Target, a bacterial methylmalonyl-CoA epimerase: MIKIEHIGIAVKNLENSNQLFAKLFNQSPYKLEMVASEGVSTSFFQIGDNKIELLEATNEESPIYKFIEKKGEGIHHIAFDVKDIQQEMERLKNEGFILLNEIPKKGADNKLVCFLHPKTTNGVLIELCQEILEA

Starting design, a 78-residue minibinder: NDAEEAEAKFDRLIELIKALDRKADALEAAAAREGGGDGDRKRELARKLRMMRMIAMPYTKNEDNDELLREMESLLRQ

Co-folded model of the target and the binder:
């Protein structure tokens, strides 16, 4: 693993939390993105080499709505940047972590992604991500 | 016993998360070969499977998951 790429935080109201976190970081979010098919709106803050992503549900079927309903607002997942996601997946499988993907999938922000289940990571949903480089 | 049953339900949740992903992939592959309404219906089901998977991924054994398990199984039968 190279670095923490981002931390995703589930929030009830993106407008309110954008103002709160802008005060905390002394900067505005640099991007807002809605992914209707996933039921999520996202605000992005750049903190050094790392990102903070605020996640709002766009409807009651959203995974973020369900997360907040069960657990309240808070950290939803932590993503780690990796150099070779296939190699890291094999290494982590051999170490006894539970992979939720057989193969990496294309996710947001031009990344290949794979998730580790919280059962083997002290209740934390972990994402591995690798930047897709253009040839 | 109750502890073994709870662990078995949690293990089943994890297996269903993986099964939802596999079925969604299969539906998208089939939809790519099919046009029209059948392809559209398969793509919509694949979207629902992936959404349910995303809902289930952060669940821990500290949460009651009986209804979630039934919903996941129902989607897999469609």
């Amino acid at each position: 693993m190279i670095k923490i790429e981002h931390i995703g935080i589930a929030v009830k109201n993106l407008e309110n939390s954008n103002q709160l976190f802008a005060k905390l970081f002394n900067q505005s979010p640099y991007k807002l993105e809605m992914v209707a098919s996933e039921g999520v709106s996202t605000s992005f803050f750049q903190i050094g080499d790392n990102k903070i992503e605020l996640l709002e549900a766009t409807n009651e079927e959203s995974p973020i709505y369900k997360f907040i309903e069960k657990k309240g607002e808070g950290i939803h997942h932590i993503a780690f940047d990796v150099k070779d996601i296939q190699q890291e997946m094999e290494r982590l499988k051999n170490e006894g972590f539970i992979l939720l993907n057989e193969i990496p999938k294309k996710g947001a922000d031009n990344k290949l992604v794979c998730f580790l289940h919280p059962k083997t990571t002290n209740g934390v949903l972990i994402e591995l991500c690798q930047e897709i480089l253009e040839a | 016993n109750d502890a073994e049953e709870a662990e078995a339900k949690f293990d089943r949740l994890i297996e269903l998360i993986k099964a939802l992903d596999r079925k969604a992939d299969a539906l998208e592959a089939a939809a790519a070969r099919e046009g029209g309404g059948d392809g559209d219906r398969k793509r919509e089901l694949a979207r629902k499977l992936r959404m349910m998977r995303m809902i289930a991924m952060p669940y821990t054994k500290n949460e009651d998951n009986d209804e979630l398990l039934r919903e996941m199984e129902s989607l897999l039968r469609q």

The site on the target combined nonpolar residues (P63, F67, I98, L100, F115 and L125) with polar ones, including N101, H117 and the lysines K66, K70, K71, K105 and K119. The binder met it with two helices and the loop after the second. All structures and outcomes described here were computed, and none was measured experimentally.

## Trial 1

The first swap was M to V at position 57, in the binder's second helix, where methionine rested against target L100, F115 and L125. The variant ranked far lower than the starting design, which remained the incumbent. No reliable bound arrangement was predicted. Valine, short and branched near the backbone, probably could not reach this nonpolar patch and may also have suited the helix less well.

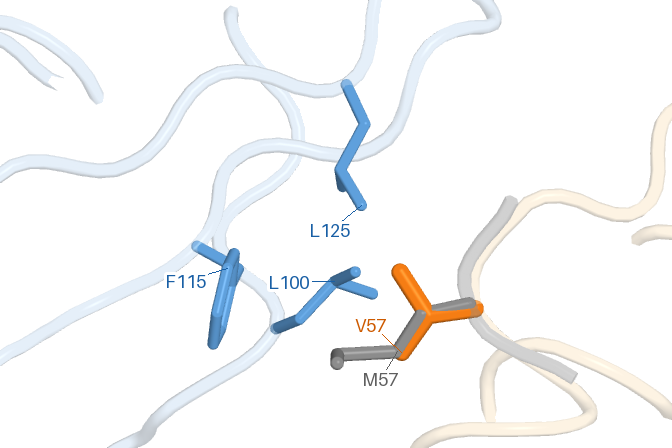
M to V at position 57, with the old side chain in gray, the new one in orange, and target L100, F115 and L125 in blue. Dashes in these pictures mark polar contacts in a single prediction; some don't hold up in repeat predictions, and the text doesn't count them.

## Trial 2

At the end of the second helix, P to I at position 58 replaced a proline that touched target F67 and hydrogen-bonded through its backbone to target K71. This design ranked lower. Isoleucine kept the F67 contact without the hydrogen bond. Elsewhere, binder M57 and Y59 gained backbone hydrogen bonds to target H117, while binder D11 and I14 lost contact with target K119. These mixed changes offered no clear explanation.

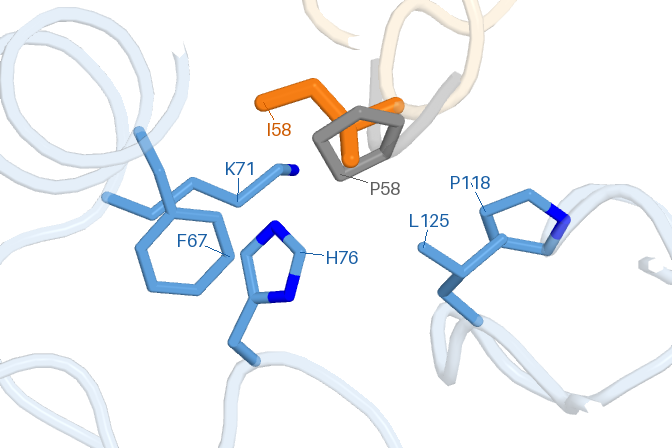
P to I at position 58, near target F67, K71 and L125.

## Trial 3

In the first helix, I to Q at position 14 altered a side chain lying against target I98, H117 and K119. The result ranked below the incumbent, and its placement on the target was uncertain. A polar amide was probably a poor substitute for hydrocarbon beside I98.

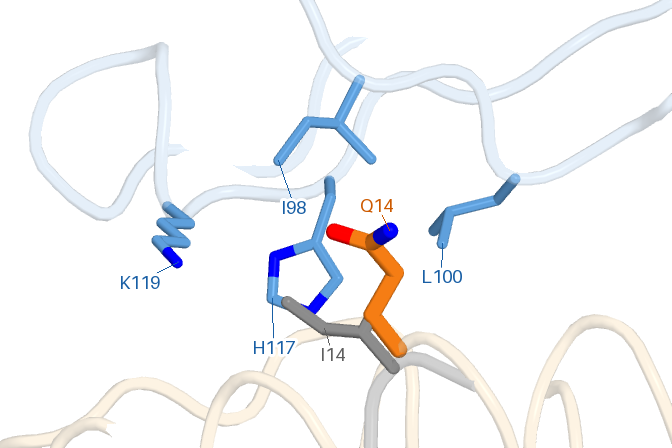
I to Q at position 14, with target I98, L100, H117 and K119.

## Trial 4

This trial paired D to T at position 11 with M to G at position 57. The aspartate had formed a salt bridge with target K119, and the methionine had covered target L100, F115 and L125. The pair ranked far lower and yielded no dependable complex. Glycine offers no side chain for packing and tends to loosen helices, so position 57 was a plausible cause, although the swaps were not separated.

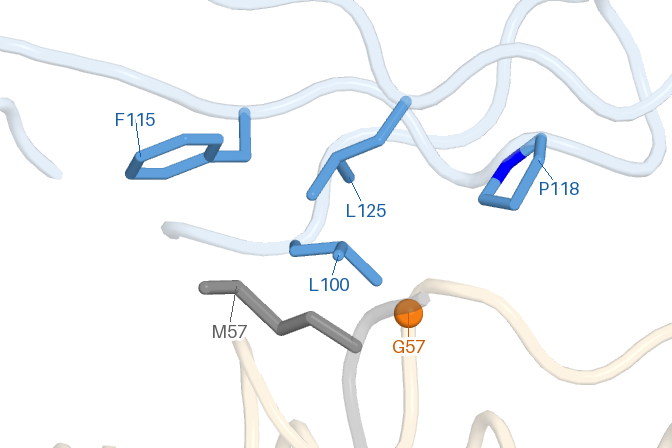
M to G at position 57, facing target L100, F115 and L125.

## Trial 5

The swap D to Y at position 21 replaced a first-helix aspartate that was salt-bridged to target K105. It ranked lower. Tyrosine lay against target N101, E102 and K105 and hydrogen-bonded to the backbone of target I103, but this broader contact apparently did not make up for the lost charge pairing.

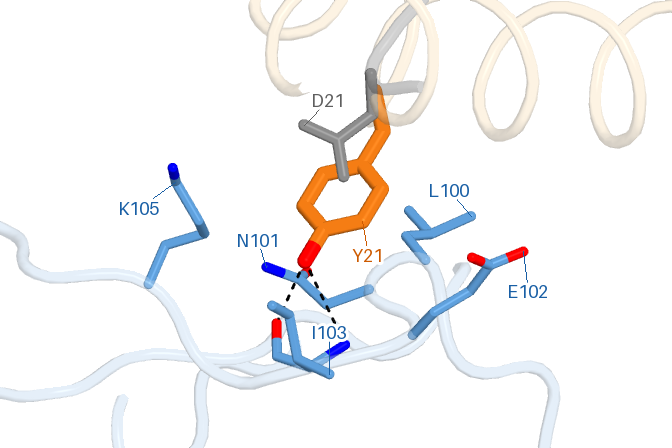
D to Y at position 21, beside target N101, E102, I103 and K105.

## Trial 6

Two second-helix swaps came together, I to T at position 55 and P to I at position 58. The old isoleucine had touched target P63 and K66, and the proline target F67 and K71. The combination ranked higher and became the incumbent.

Binder T55 retained contact with K66, and binder I58 with F67. Binder F10, K18 and M51 gained contacts with target I98, E102 and E61, respectively, although salt bridges to target K119 and K71 were lost. Because I58 alone had ranked lower, threonine made the difference in that background, perhaps by giving the helix room to settle. Threonine was never tried alone.

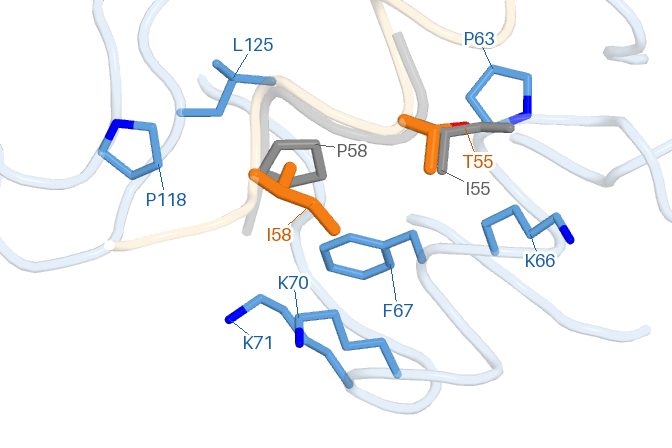
I to T at position 55 and P to I at position 58, with target P63, K66, F67 and K71.

## Trial 7

Next, T to F at position 55 replaced the new threonine resting on target K66. The variant ranked far below the incumbent and could not be placed on the target with confidence. An aromatic ring may have crowded this spot, consistent with the earlier benefit of a smaller residue.

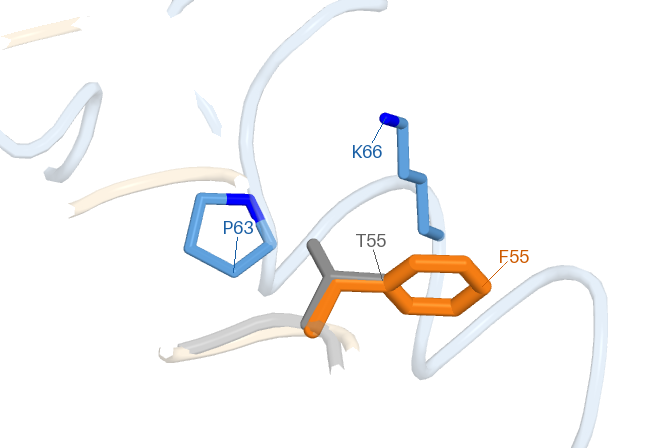
T to F at position 55, next to target P63 and K66.

## Trial 8

The swaps were M to Y at position 57 and, in the loop, K to P at position 61. The methionine lay on target L100, F115 and L125, with a backbone hydrogen bond to target H117, while the lysine sat against the similarly charged target K119. Together they ranked lower.

Tyrosine preserved the methionine's contacts and proline still touched K119, but binder R53 lost its hydrogen bond to target N101, and binder M54 left target F115. The ring may have displaced its neighbors, or proline may have strained the loop.

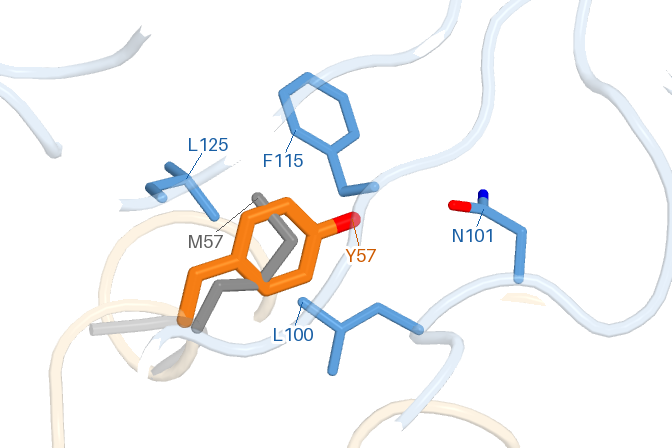
M to Y at position 57, among target L100, N101, F115 and L125.

## Trial 9

Here M to Y at position 54 accompanied M to Y at position 57. The former methionine had touched target P63 and F115, and the latter target L100, F115, L125 and H117. The design ranked far lower, with no trustworthy bound structure. Rigid rings a helical turn apart probably fitted this surface less readily than flexible methionines, but neither swap could be blamed individually.

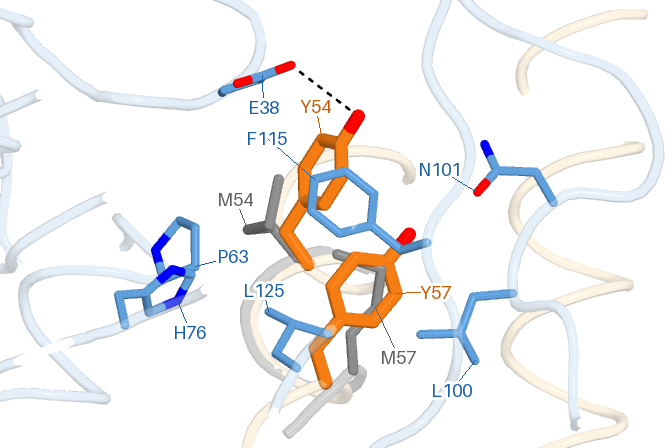
M to Y at positions 54 and 57, with target P63, L100, F115 and L125.

## Trial 10

In the second helix, R to F at position 53 removed an arginine that hydrogen-bonded to target N101 and the backbone of target L100. The swap ranked higher and was carried forward.

Phenylalanine packed against L100. Binder D21 gained a hydrogen bond to N101, binder D25 came to rest against target K105, and binder R50 no longer lay close to that lysine. Nonpolar contact with the leucine and less positive charge near K105 probably outweighed the arginine's hydrogen bonds.

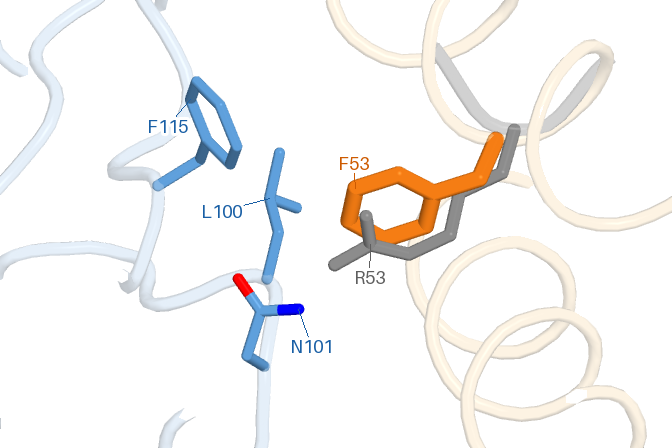
R to F at position 53, near target L100, N101 and F115.

## Trial 11

This trial combined D to N at position 25 with F to Y at position 53. The aspartate had been salt-bridged to target K105, and the phenylalanine had leaned on target L100. The variant ranked lower.

Asparagine only grazed target I103. Tyrosine kept the L100 contact and restored the hydrogen bonds that arginine had made, but binder D21 lost its links to target N101 and K105, and binder R50 again approached K105. Poorer charge matching around that lysine was a likely cause, to which either swap could have contributed.

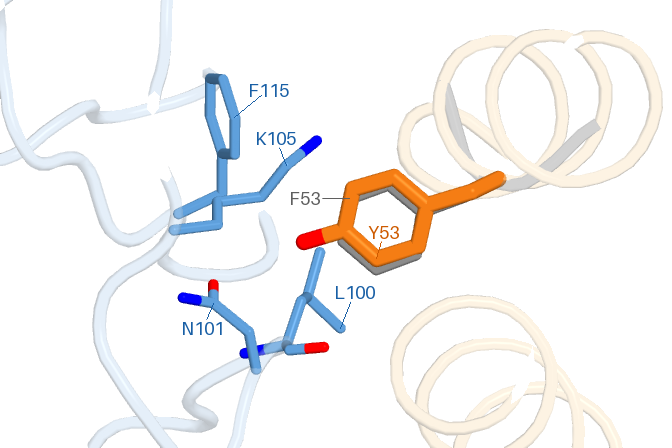
F to Y at position 53, with target L100, N101 and K105.

## Trial 12

The loop swap K to E at position 61 reversed the charge of a residue lying close to target K119. Ranking higher, this design became the new incumbent. Glutamate lay against K119 and formed a salt bridge with it. With no other contact changes noted, the gain most likely came from turning repulsion into attraction.

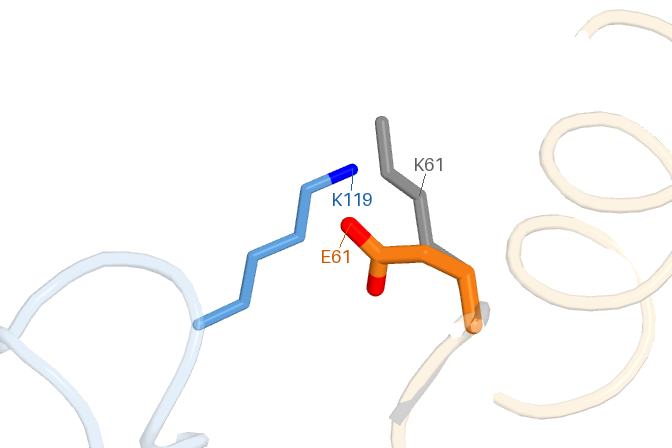
K to E at position 61, opposite target K119.

## Trial 13

The swap I to V at position 58 was made with T to L at position 60. The isoleucine had contacted target F67 and K71, whereas the loop threonine only brushed target H117. The pair ranked about level with the incumbent and was not kept.

Valine held the same partners, and leucine reached target P118. Binder E63 gained a salt bridge to K71, while binder M57 lost its backbone hydrogen bond to H117. These changes may have been minor or may have offset one another.

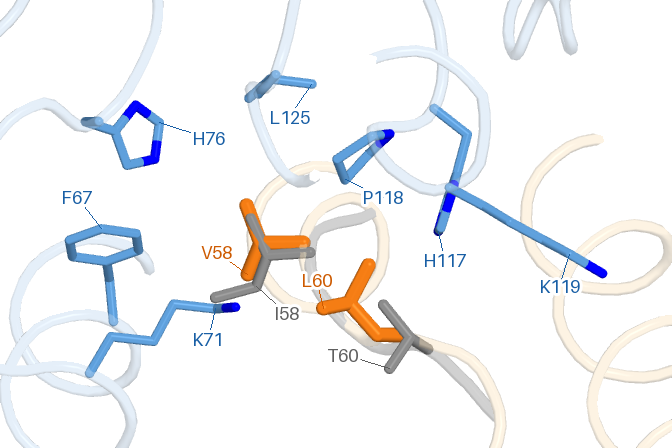
I to V at position 58 and T to L at position 60, with target F67, K71, H117 and P118.

## Trial 14

In the first helix, I to V at position 14 shortened a side chain touching target I98 and H117. The rank was essentially unchanged, and the incumbent stayed. Valine kept only the I98 contact. Set beside the glutamine result, this suggested that nonpolar character mattered more here than reach.

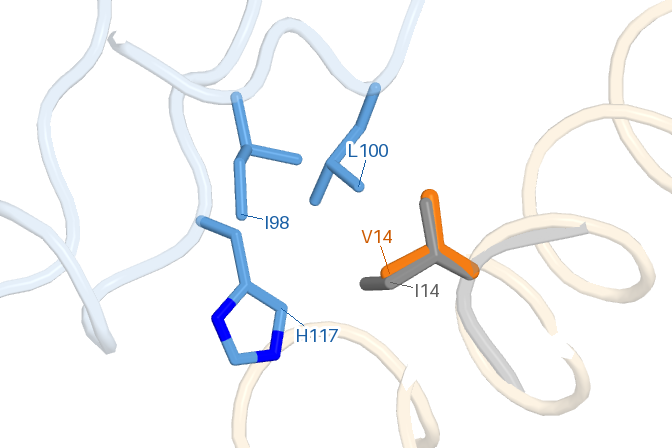
I to V at position 14, beside target I98, L100 and H117.

## Trial 15

With T to D at position 60, a negative charge replaced the threonine that skimmed target H117. The variant ranked about the same and was not adopted. Aspartate likewise made only glancing contact with H117, so its charge apparently found little to act on.

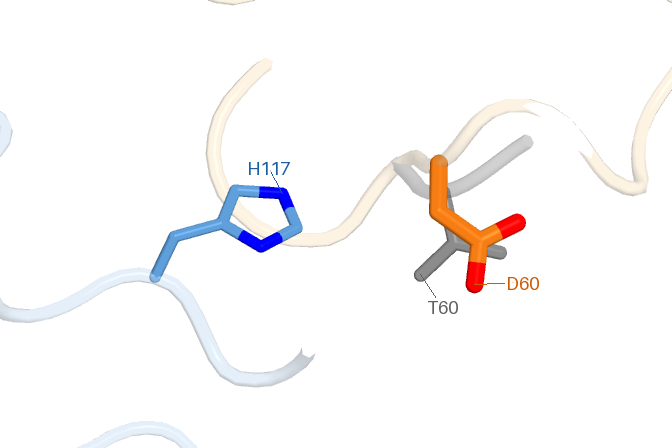
T to D at position 60, near target H117.

## Trial 16

The same threonine, at the fringe of target H117, was changed by T to P at position 60. This swap ranked lower. Proline also scarcely met H117, and binder M51 gained contact with target P63, so the contacts did not explain the result. Proline's restricted backbone may have disturbed the loop.

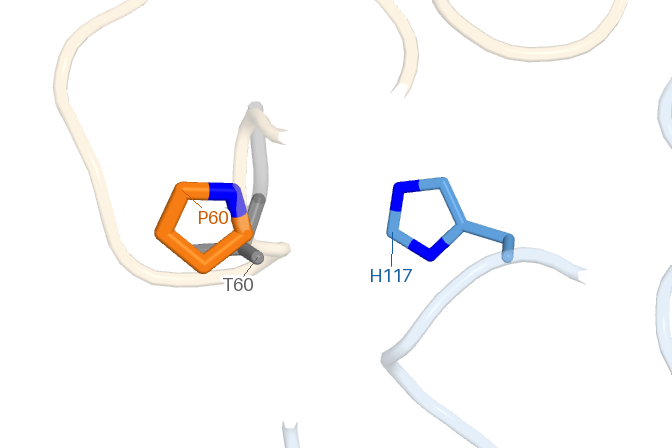
T to P at position 60, alongside target H117.

## Trial 17

Two first-helix swaps were combined, K to M at position 18 and D to K at position 21. The lysine had lightly touched target L99, L100 and E102, while the aspartate had hydrogen-bonded to target N101 and paired with target K105. The design ranked far lower.

Methionine rested on E102, and the new lysine lay against K105. Binder R50 also approached K105, and binder I17 and D25 lost their packing against L100 and K105, respectively. Charge repulsion was the likely problem, in keeping with the earlier cost of removing binder D21, though the methionine's share was unknown.

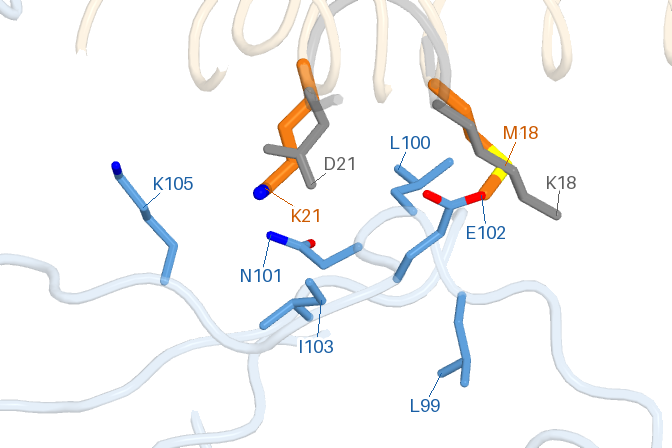
K to M at position 18 and D to K at position 21, with target L100, N101, E102 and K105.

## Final design

The best design came from trial 12 and ranked far higher than the start, with a confidently predicted interface. It carried R to F at position 53, I to T at position 55, P to I at position 58 and K to E at position 61.

Final sequence: NDAEEAEAKFDRLIELIKALDRKADALEAAAAREGGGDGDRKRELARKLRMMFMTAMIYTENEDNDELLREMESLLRQ

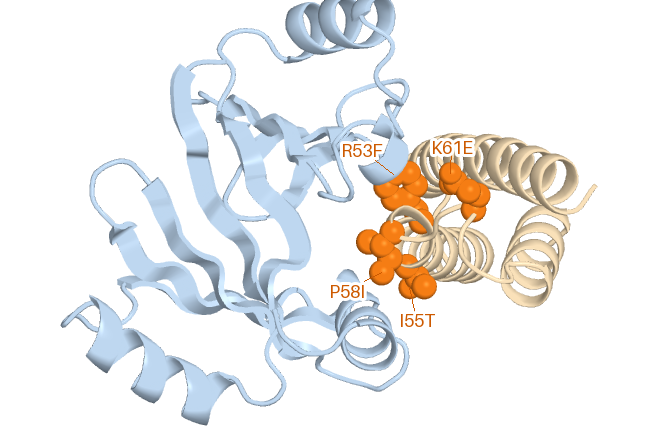
The final complex, with the target in pale blue, the binder in pale orange and the side chains that differ from the start as orange spheres.

## What the predictions favored

The predictions favored a closely fitted nonpolar center flanked by acidic residues facing the target's lysines. At the center, binder M57 spanned target L100, F115 and L125, with binder M54 alongside, and every variant replacing M57 ranked lower. Binder position 53 did best with phenylalanine against target L100, and position 14 accepted isoleucine or valine against target I98. A small threonine at binder position 55 worked together with a branched nonpolar residue at position 58, which rested on target F67.

Around that center, the preferred pattern placed binder D21 and D25 opposite target K105 and binder E61 opposite target K119. Binder position 60 contributed little contact and tolerated aspartate or, in a paired swap, leucine.

In the binder, the predictions argued against short side chains at position 57, tyrosines in place of the central methionines, a bulky ring at 55, glutamine at 14 and proline at 60. They also disfavored positive charge near target K105 or K119, and giving up the acids facing K105, even when new hydrogen bonds or packing appeared in return.